# Shaping a minibinder against a sigma-70 region 2 domain

The target was an RNA polymerase sigma-70 region 2 domain-containing protein from Streptosporangiales, possibly just one domain of it. Its binding site was mostly helical, mixing hydrophobic patches with charged side chains.

Target sequence: MSADMELCARLTAGDLDALADAYDEHGPHVYGVAAKITGSQQYAEEITQSVFVALWEQPLAYDPSLGSLRGWLVSRALHESALRSKVS

Starting 65-residue minibinder: MTPLEILKELAKAELEGGPNSVSDETIDEFLDKYGDELFPEEFKEFDENHRKPFDLVRKRVLGLN

Modelled complex:
């Protein structure tokens, strides 16, 4: 079982430490992408929070057979960042 | 294309096609190749302040907003 699959199993079981582990592991790239695209530390913080809340609320939306958890999280960060940049 | 230009094109593709419209493999390859070059200040900022944003995530997921 891959590390991403194990992490998702823990998230599905309601393990908040799994969310913290995912945040520590992937937070830098999520934050980095959001900050670079929006040019705003505030938006970067908000987008990072939104991405990890989404992971917690819908852990089964991530499909390990389709790719890495990092890719899934950063994909959402890219989407949210583009929305904020286009609107502004 | 510069790495920043590529990143912005990935974001545009995600906006147009929706979340996960760019493959996770493509995103991983980009991050592995260019992440250290693109985000050194942002990684430093995250490392110095990472607990604060997670505290807000934790409050949200526990229903403490």
């Amino acid at each position: 079982m891959s590390a991403d699959m194990e992490l998702c199993a823990r998230l599905t079981a309601g393990d908040l430490d799994a969310l913290a582990d995912a945040y520590d592991e992937h937070g830098p790239h999520v934050y980095g992408v959001a900050a670079k695209i929006t040019g705003s530390q505030q938006y970067a913080e908000e987008i990072t929070q939104s991405v990890f809340v989404a992971l917690w609320e819908q852990p089964l939306a991530y499909d390990p057979s389709l790719g890495s958890l990092r890719g899934w999280l950063v994909s959402r960060a890219l989407h949210e960042s583009a929305l904020r940049s286009k609107v502004s | 294309m510069t790495p920043l230009e590529i990143l912005k094109e990935l974001a545009k593709a995600e906006l147009e096609g929706g979340p996960n419209s760019v493959s996770d493999e493509t995103i991983d390859e980009f991050l592995d190749k260019y992440g250290d070059e693109l985000f050194p200040e942002e990684f430093k900022e995250f490392d110095e302040n990472h607990r604060k944003p997670f505290d807000l995530v934790r409050k949200r997921v526990l229903g403490l907003n």

Nothing was tested in a laboratory: all structures and effects on binding were computed predictions. Each mutant carried swaps in the binder and was compared with the parent sequence, meaning the best design up to that point.

## 1. D24K and P53F

In the binder's second helix, D24 lay against target G67, G71 and W72, while P53 only grazed target Y23 and Q49. Predicted binding after these swaps was stronger, and both were carried forward.

K24 kept the same neighbours, and F53 settled against target Y31 and E45. Replacing proline plausibly steadied the helix while adding aromatic surface, although neither swap was tested alone.

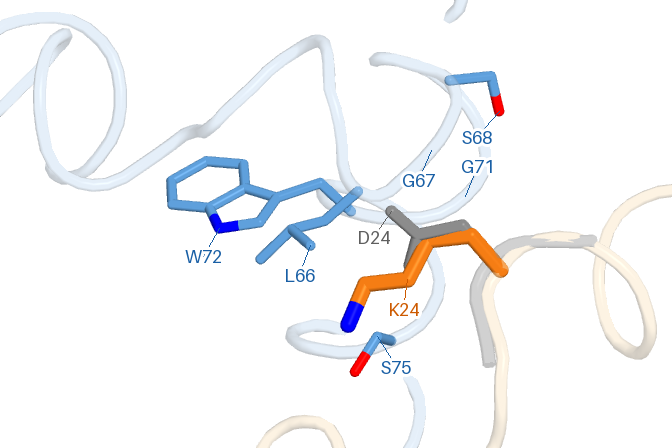
D24K (old side chain gray, new orange) with target residues in blue, including G67, G71 and W72. These views use one predicted model apiece and draw its polar contacts as dashes; some don't hold up in repeat predictions, and the text doesn't count them.

## 2. N20D

The binder's loop residue N20 made only glancing contact with target W72 and S75. Relative to the parent sequence, modelled binding improved, and N20D was kept.

D20 formed a backbone hydrogen bond with target S75 and a salt bridge with target R76, which binder P19 now touched too. Aspartate is nearly the same size as asparagine, so charge pairing probably explained the gain.

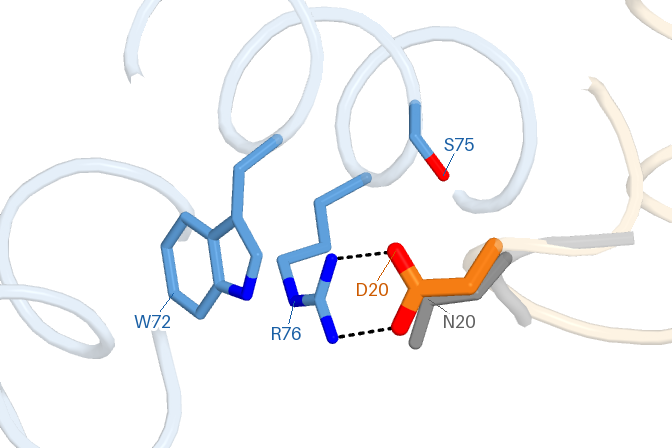
N20D with target W72, S75 and R76.

## 3. L15K and E45K

Binder L15, in the first helix, touched target A82 and L83; binder E45 hydrogen-bonded to target Y31 and Q41. The computed call was that binding stayed about flat, so the parent sequence stood.

K15 retained target A82, and K45 kept its neighbours without the hydrogen bonds. Lysine's long hydrocarbon stem may have preserved enough packing.

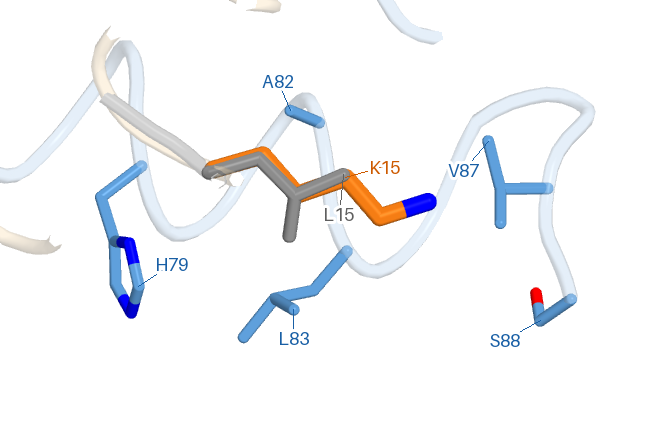
L15K with target H79, A82 and L83.

## 4. L10D, A11G, D32E and F54Y

Binder L10 and A11 touched target L78 and I37, respectively. Binder D32 paired with target R70, and F54 covered target L19, A20 and Y23. Predicted affinity decreased sharply, and the mutant was dropped.

E32 preserved the salt bridge, but G11 lost target I37 and Y54 lost target L19. D10 put a charge against the target's hydrophobic L78. That mismatch, or glycine loosening the first helix, could have been costly.

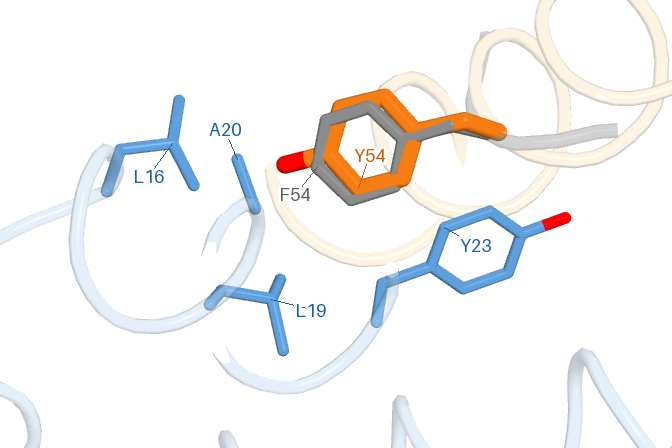
F54Y with target L19, A20 and Y23.

## 5. L15M, K24Y, L38F and F43Y

Binder L15 touched target A82 and L83, and K24 lay on the target's G67, G71 and W72 patch. Binder L38 met target K36, and F43 met target P28 and H29. These swaps were expected to lower affinity greatly and were not kept.

The new residues held those contacts, and Y24 added target L66, while binder A11 and F39 lost target I37 and H29, respectively. Extra bulk at 38 or 43 may have disturbed the fit, but the contacts did not explain so large a drop.

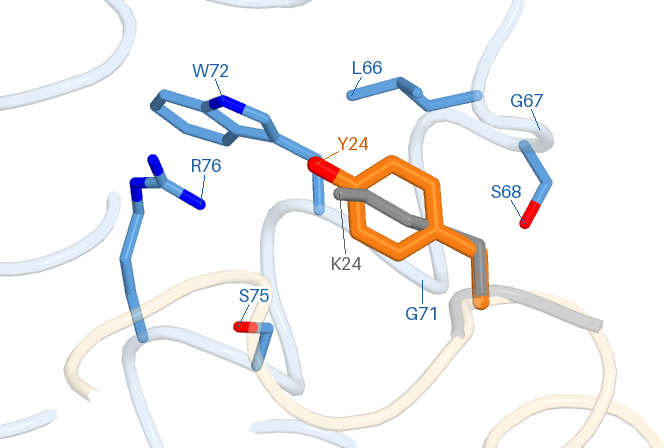
K24Y with target L66, G67, G71 and W72.

## 6. E14D and R58F

Binder E14 hydrogen-bonded to target S75 and lay along target L78 and H79; binder R58 touched target L16. One would expect this mutant to bind far more weakly than the parent sequence, which was retained.

F58 still met target L16. D14 bonded to target H79 but no longer reached S75, and binder D20 lost its bonds to target S75 and R76. Shortening the acid by one carbon probably unsettled this polar network.

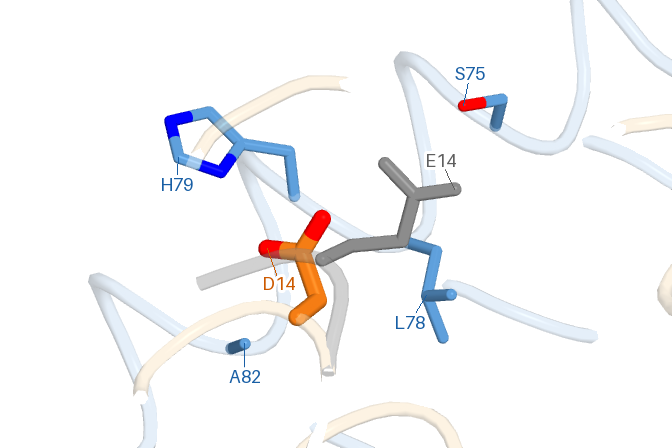
E14D with target S75, L78 and H79.

## 7. E14D, I27F, F39Y and R60F

Binder E14 and I27 both met target S75 and L78, with I27 also reaching target G71 and V74. Binder F39 sat among target H29, G32, V33 and K36, and R60 touched target V53. Modelled binding after these swaps was much weaker, and none was kept.

Y39 and F60 kept their partners, but D14 again lost target S75, and F27 lost target G71 and V74. Its recurrence made E14D a suspect, though the rigid ring at 27 may also have fitted poorly.

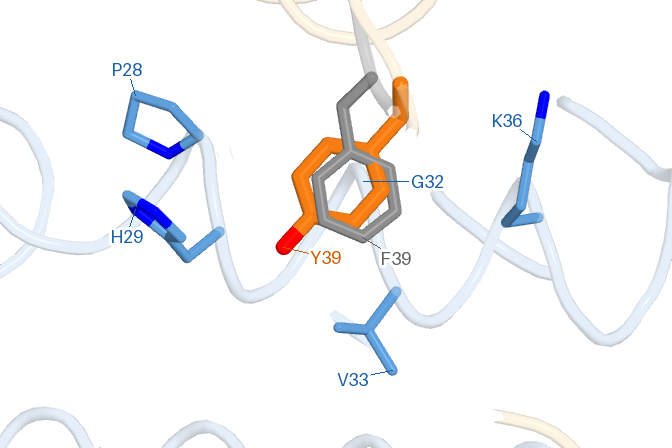
F39Y with target H29, G32, V33 and K36.

## 8. L15K, K24E, L31A and F43P

Binder L15 and K24 occupied the patches around target A82 and W72, respectively. Binder L31 bridged target H29, R70 and V74, and F43 covered target P28 and H29. Relative to the parent sequence, predicted binding deteriorated severely, and the mutant was discarded.

K15 and E24 held their contacts, whereas A31 retained only target R70 and P43 touched target Y31 instead. Lost hydrophobic bulk and a proline within the helix were the likely costs.

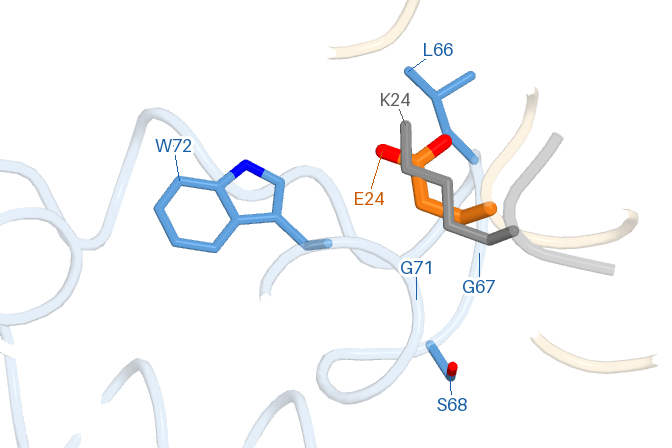
K24E with target G67, G71 and W72.

## 9. K24N, L31Q, F46Q and F54W

Binder K24 lay by target W72, and L31 by target H29, R70 and V74. Binder F46 covered target Y23, G27, P28 and Y31, while F54 covered target L19, A20 and Y23. The computed call was that binding went far down, leaving the parent sequence in place.

N24 lost target W72, Q31 kept only target R70, Q46 made no lasting contact, and W54 merely brushed target A20. The polar glutamines were probably poor substitutes for central hydrophobic side chains.

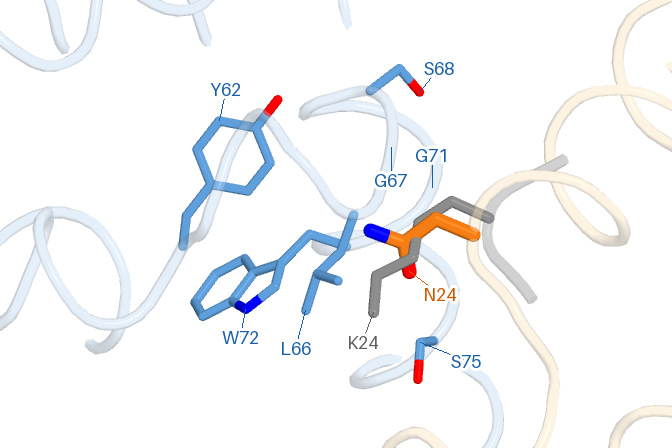
K24N with target G67, G71 and W72.

## 10. D28Y and F39V

Binder D28 hydrogen-bonded to target S68 and formed a salt bridge with target R70. Binder F39 rested on target H29, G32, V33 and K36. Predicted affinity decreased steeply, and neither swap was retained.

Y28 simply leaned on target S68, and V39 reached only target P28 and H29. Losing the charge pair, the broad aromatic ring or both could account for this.

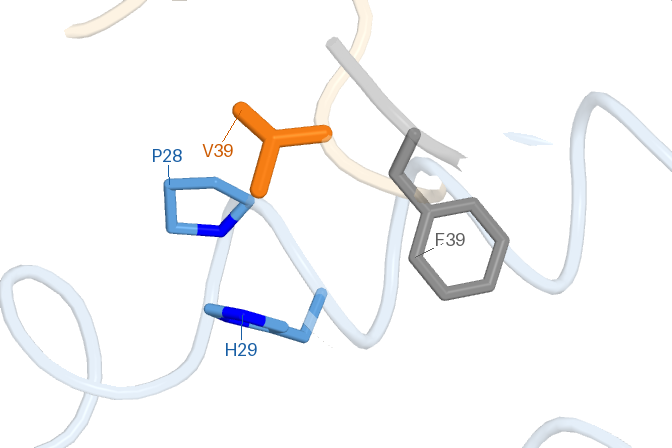
F39V with target P28 and H29, the old binder superimposed on the new pose.

## 11. L15K, K24Y, E48K and V57I

Binder L15 touched target A82 and L83, K24 lay on the target's W72 patch, and V57 met target Q49. Binder E48 had no regular partner. These swaps were expected to raise affinity, and the mutant became the parent sequence.

Y24 added target L66, and I57 added target Y23 and F52. K15 kept only target A82, and K48 stayed clear of the interface. Binder H50, F53 and F54 also gained interactions with target Y23. Fuller packing at 24 and 57 was a plausible cause, though no swap was isolated and K24Y had also appeared in mutant 5.

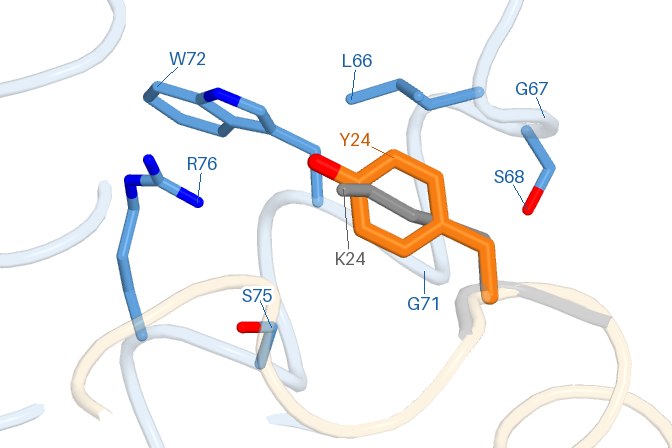
K24Y with target L66, G67, G71 and W72.

## 12. A11R, F39D, E42V and E45D

Binder A11 touched target I37, and F39 covered the patch around target V33. Binder E42 formed a salt bridge with target K36, and binder E45 hydrogen-bonded to target Q41. One would expect this mutant to bind much more weakly, and it was set aside.

R11 extended to target S81 and A82, D39 had no stable contact, V42 lost the salt bridge, and D45 bonded to target Y31 instead. As in mutant 10, removing the ring at 39 was a likely contributor.

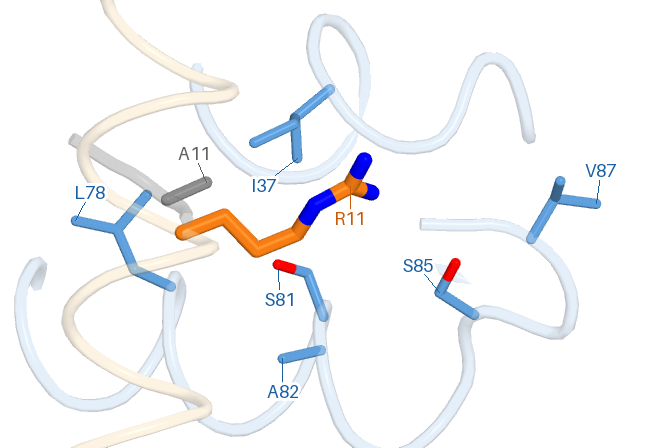
A11R with target I37, S81 and A82.

## 13. L31D and I57Q

Binder L31 touched target H29, R70 and V74; binder I57 touched target Y23, Q49 and F52. Predicted binding after these swaps was weaker, so the parent sequence remained.

D31 gained a salt bridge with target R70 but lost V74, and Q57 added a hydrogen bond to the backbone of target Q49. Polar groups must shed water to enter an interface, and the new bonds may not have repaid that cost.

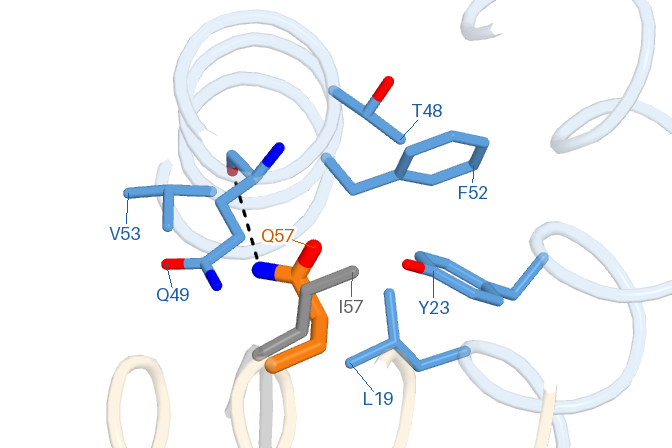
I57Q with target Y23, Q49 and F52.

## 14. R58L

Near the end of the second helix, binder R58 rested against target L16. Relative to the parent sequence, modelled binding persisted essentially unchanged, and the swap was not adopted.

L58 only skimmed target L16, suggesting that this peripheral contact contributed little.

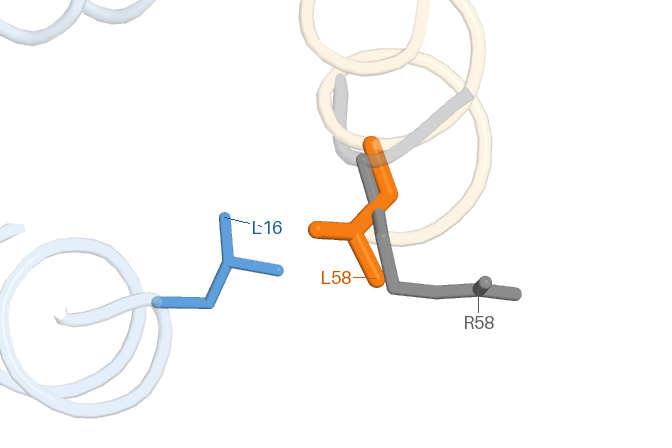
R58L with target L16.

## 15. K15F and I57M

Binder K15 touched target A82, and I57 sat against target Y23, Q49 and F52. The computed call was that binding went down, and both swaps were dropped.

F15 added target L83 and K86, and M57 added target L19. However, binder H50 lost its backbone hydrogen bond to target Y23, and binder F53 lost contact with that tyrosine. The new side chains may have gained reach at the expense of their neighbours' fit.

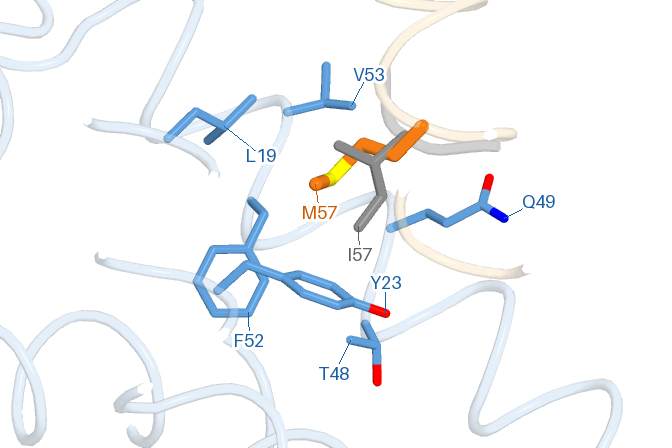
I57M with target L19, Y23, Q49 and F52.

## 16. F54Y

Binder F54 covered target L19, A20 and Y23, with a backbone hydrogen bond to the last. Predicted affinity roughly matched that of the parent sequence, which was kept.

Y54 preserved all these interactions, so the site apparently had room for a hydroxyl. This suggested that the drop in mutant 4 depended on its other swaps.

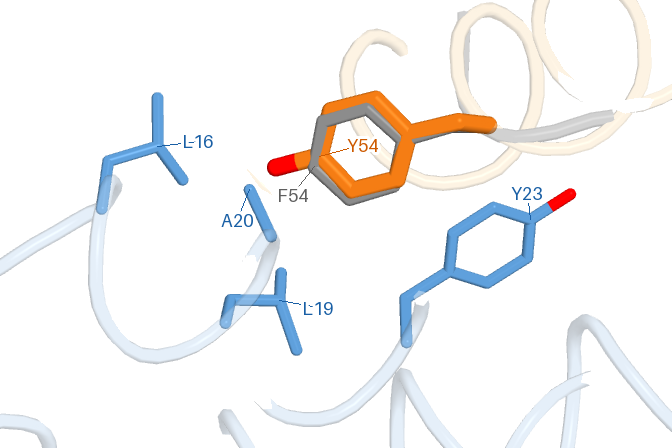
F54Y with target L16, L19, A20 and Y23.

## 17. I27L and E45K

Binder I27 touched target V74, S75 and L78; binder E45 lay against target Y31 and hydrogen-bonded to target Q41. These swaps were expected to leave affinity about intact and were not carried forward.

L27 kept its neighbours and added target G71, while K45 still bonded to target Q41. A similar aliphatic side chain seemed sufficient at 27, and the sign of the charge at 45 again seemed unimportant.

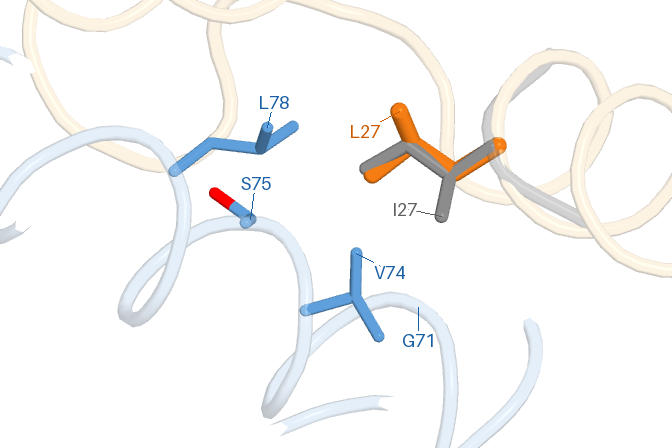
I27L with target G71, V74, S75 and L78.

## 18. A11W and Y24V

Binder A11 touched target I37, and Y24 spread over target L66, G67, G71 and W72. One would expect this mutant to bind far more weakly than the parent sequence, and it was rejected.

V24 kept the same neighbours with a smaller side chain. W11 added target S81 and A82, but binder L10 lost target L78 and binder E14 lost its hydrogen bond to target S75. Tryptophan may have wedged the first helix out of position, though losing the ring at 24 could also have mattered.

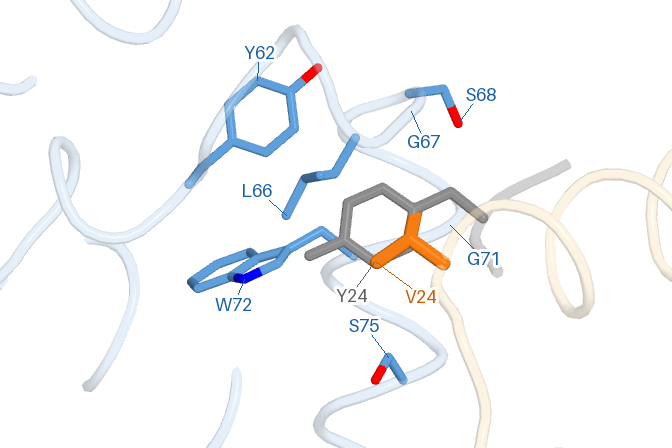
Y24V with target L66, G67, G71 and W72.

## The resulting design

Mutant 11 was the best design overall, with predicted binding far better than at the start. It had accumulated L15K, N20D, D24Y (by way of lysine), E48K, P53F and V57I.

Final sequence: MTPLEILKELAKAEKEGGPDSVSYETIDEFLDKYGDELFPEEFKEFDKNHRKFFDLIRKRVLGLN

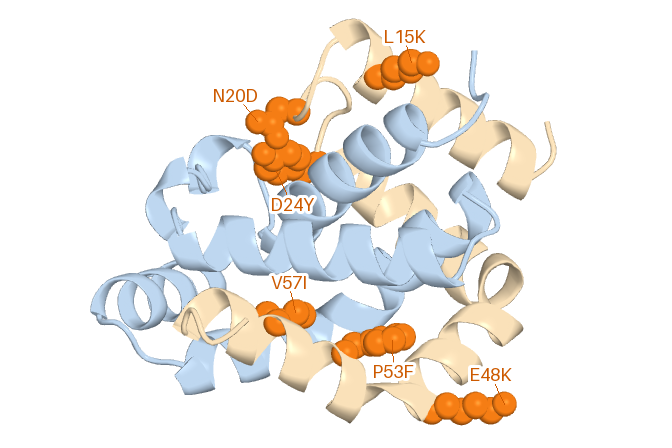
The final complex, with the target pale blue, the binder pale orange and side chains that differ from the start as orange spheres.

## What this target wanted from a binder

The predictions favored a hydrophobic face along the binder's second helix: leucine at 31, phenylalanine at 39, 43 and 46, and isoleucine or leucine at 27. Around target Y23, they favored binder F53, phenylalanine or tyrosine at 54, and isoleucine at 57. Binder Y24 covered the patch around target L66 and W72. Most of these preferences were inferred from combined swaps.

They also favored well-placed acids on the binder. D20 facing target R76 was the only gain traced to a single swap. The best design also kept E14 reaching target S75, D28 and D32 facing target R70, and E42 facing target K36. Binder positions 45 and 58 appeared more permissive.

The predictions disfavored mutants that replaced binder A11 with glycine or a bulky residue, shortened E14, put proline at 43, or made the central hydrophobic residues small or polar. New contacts were a poor trade when they came at the cost of that existing fit.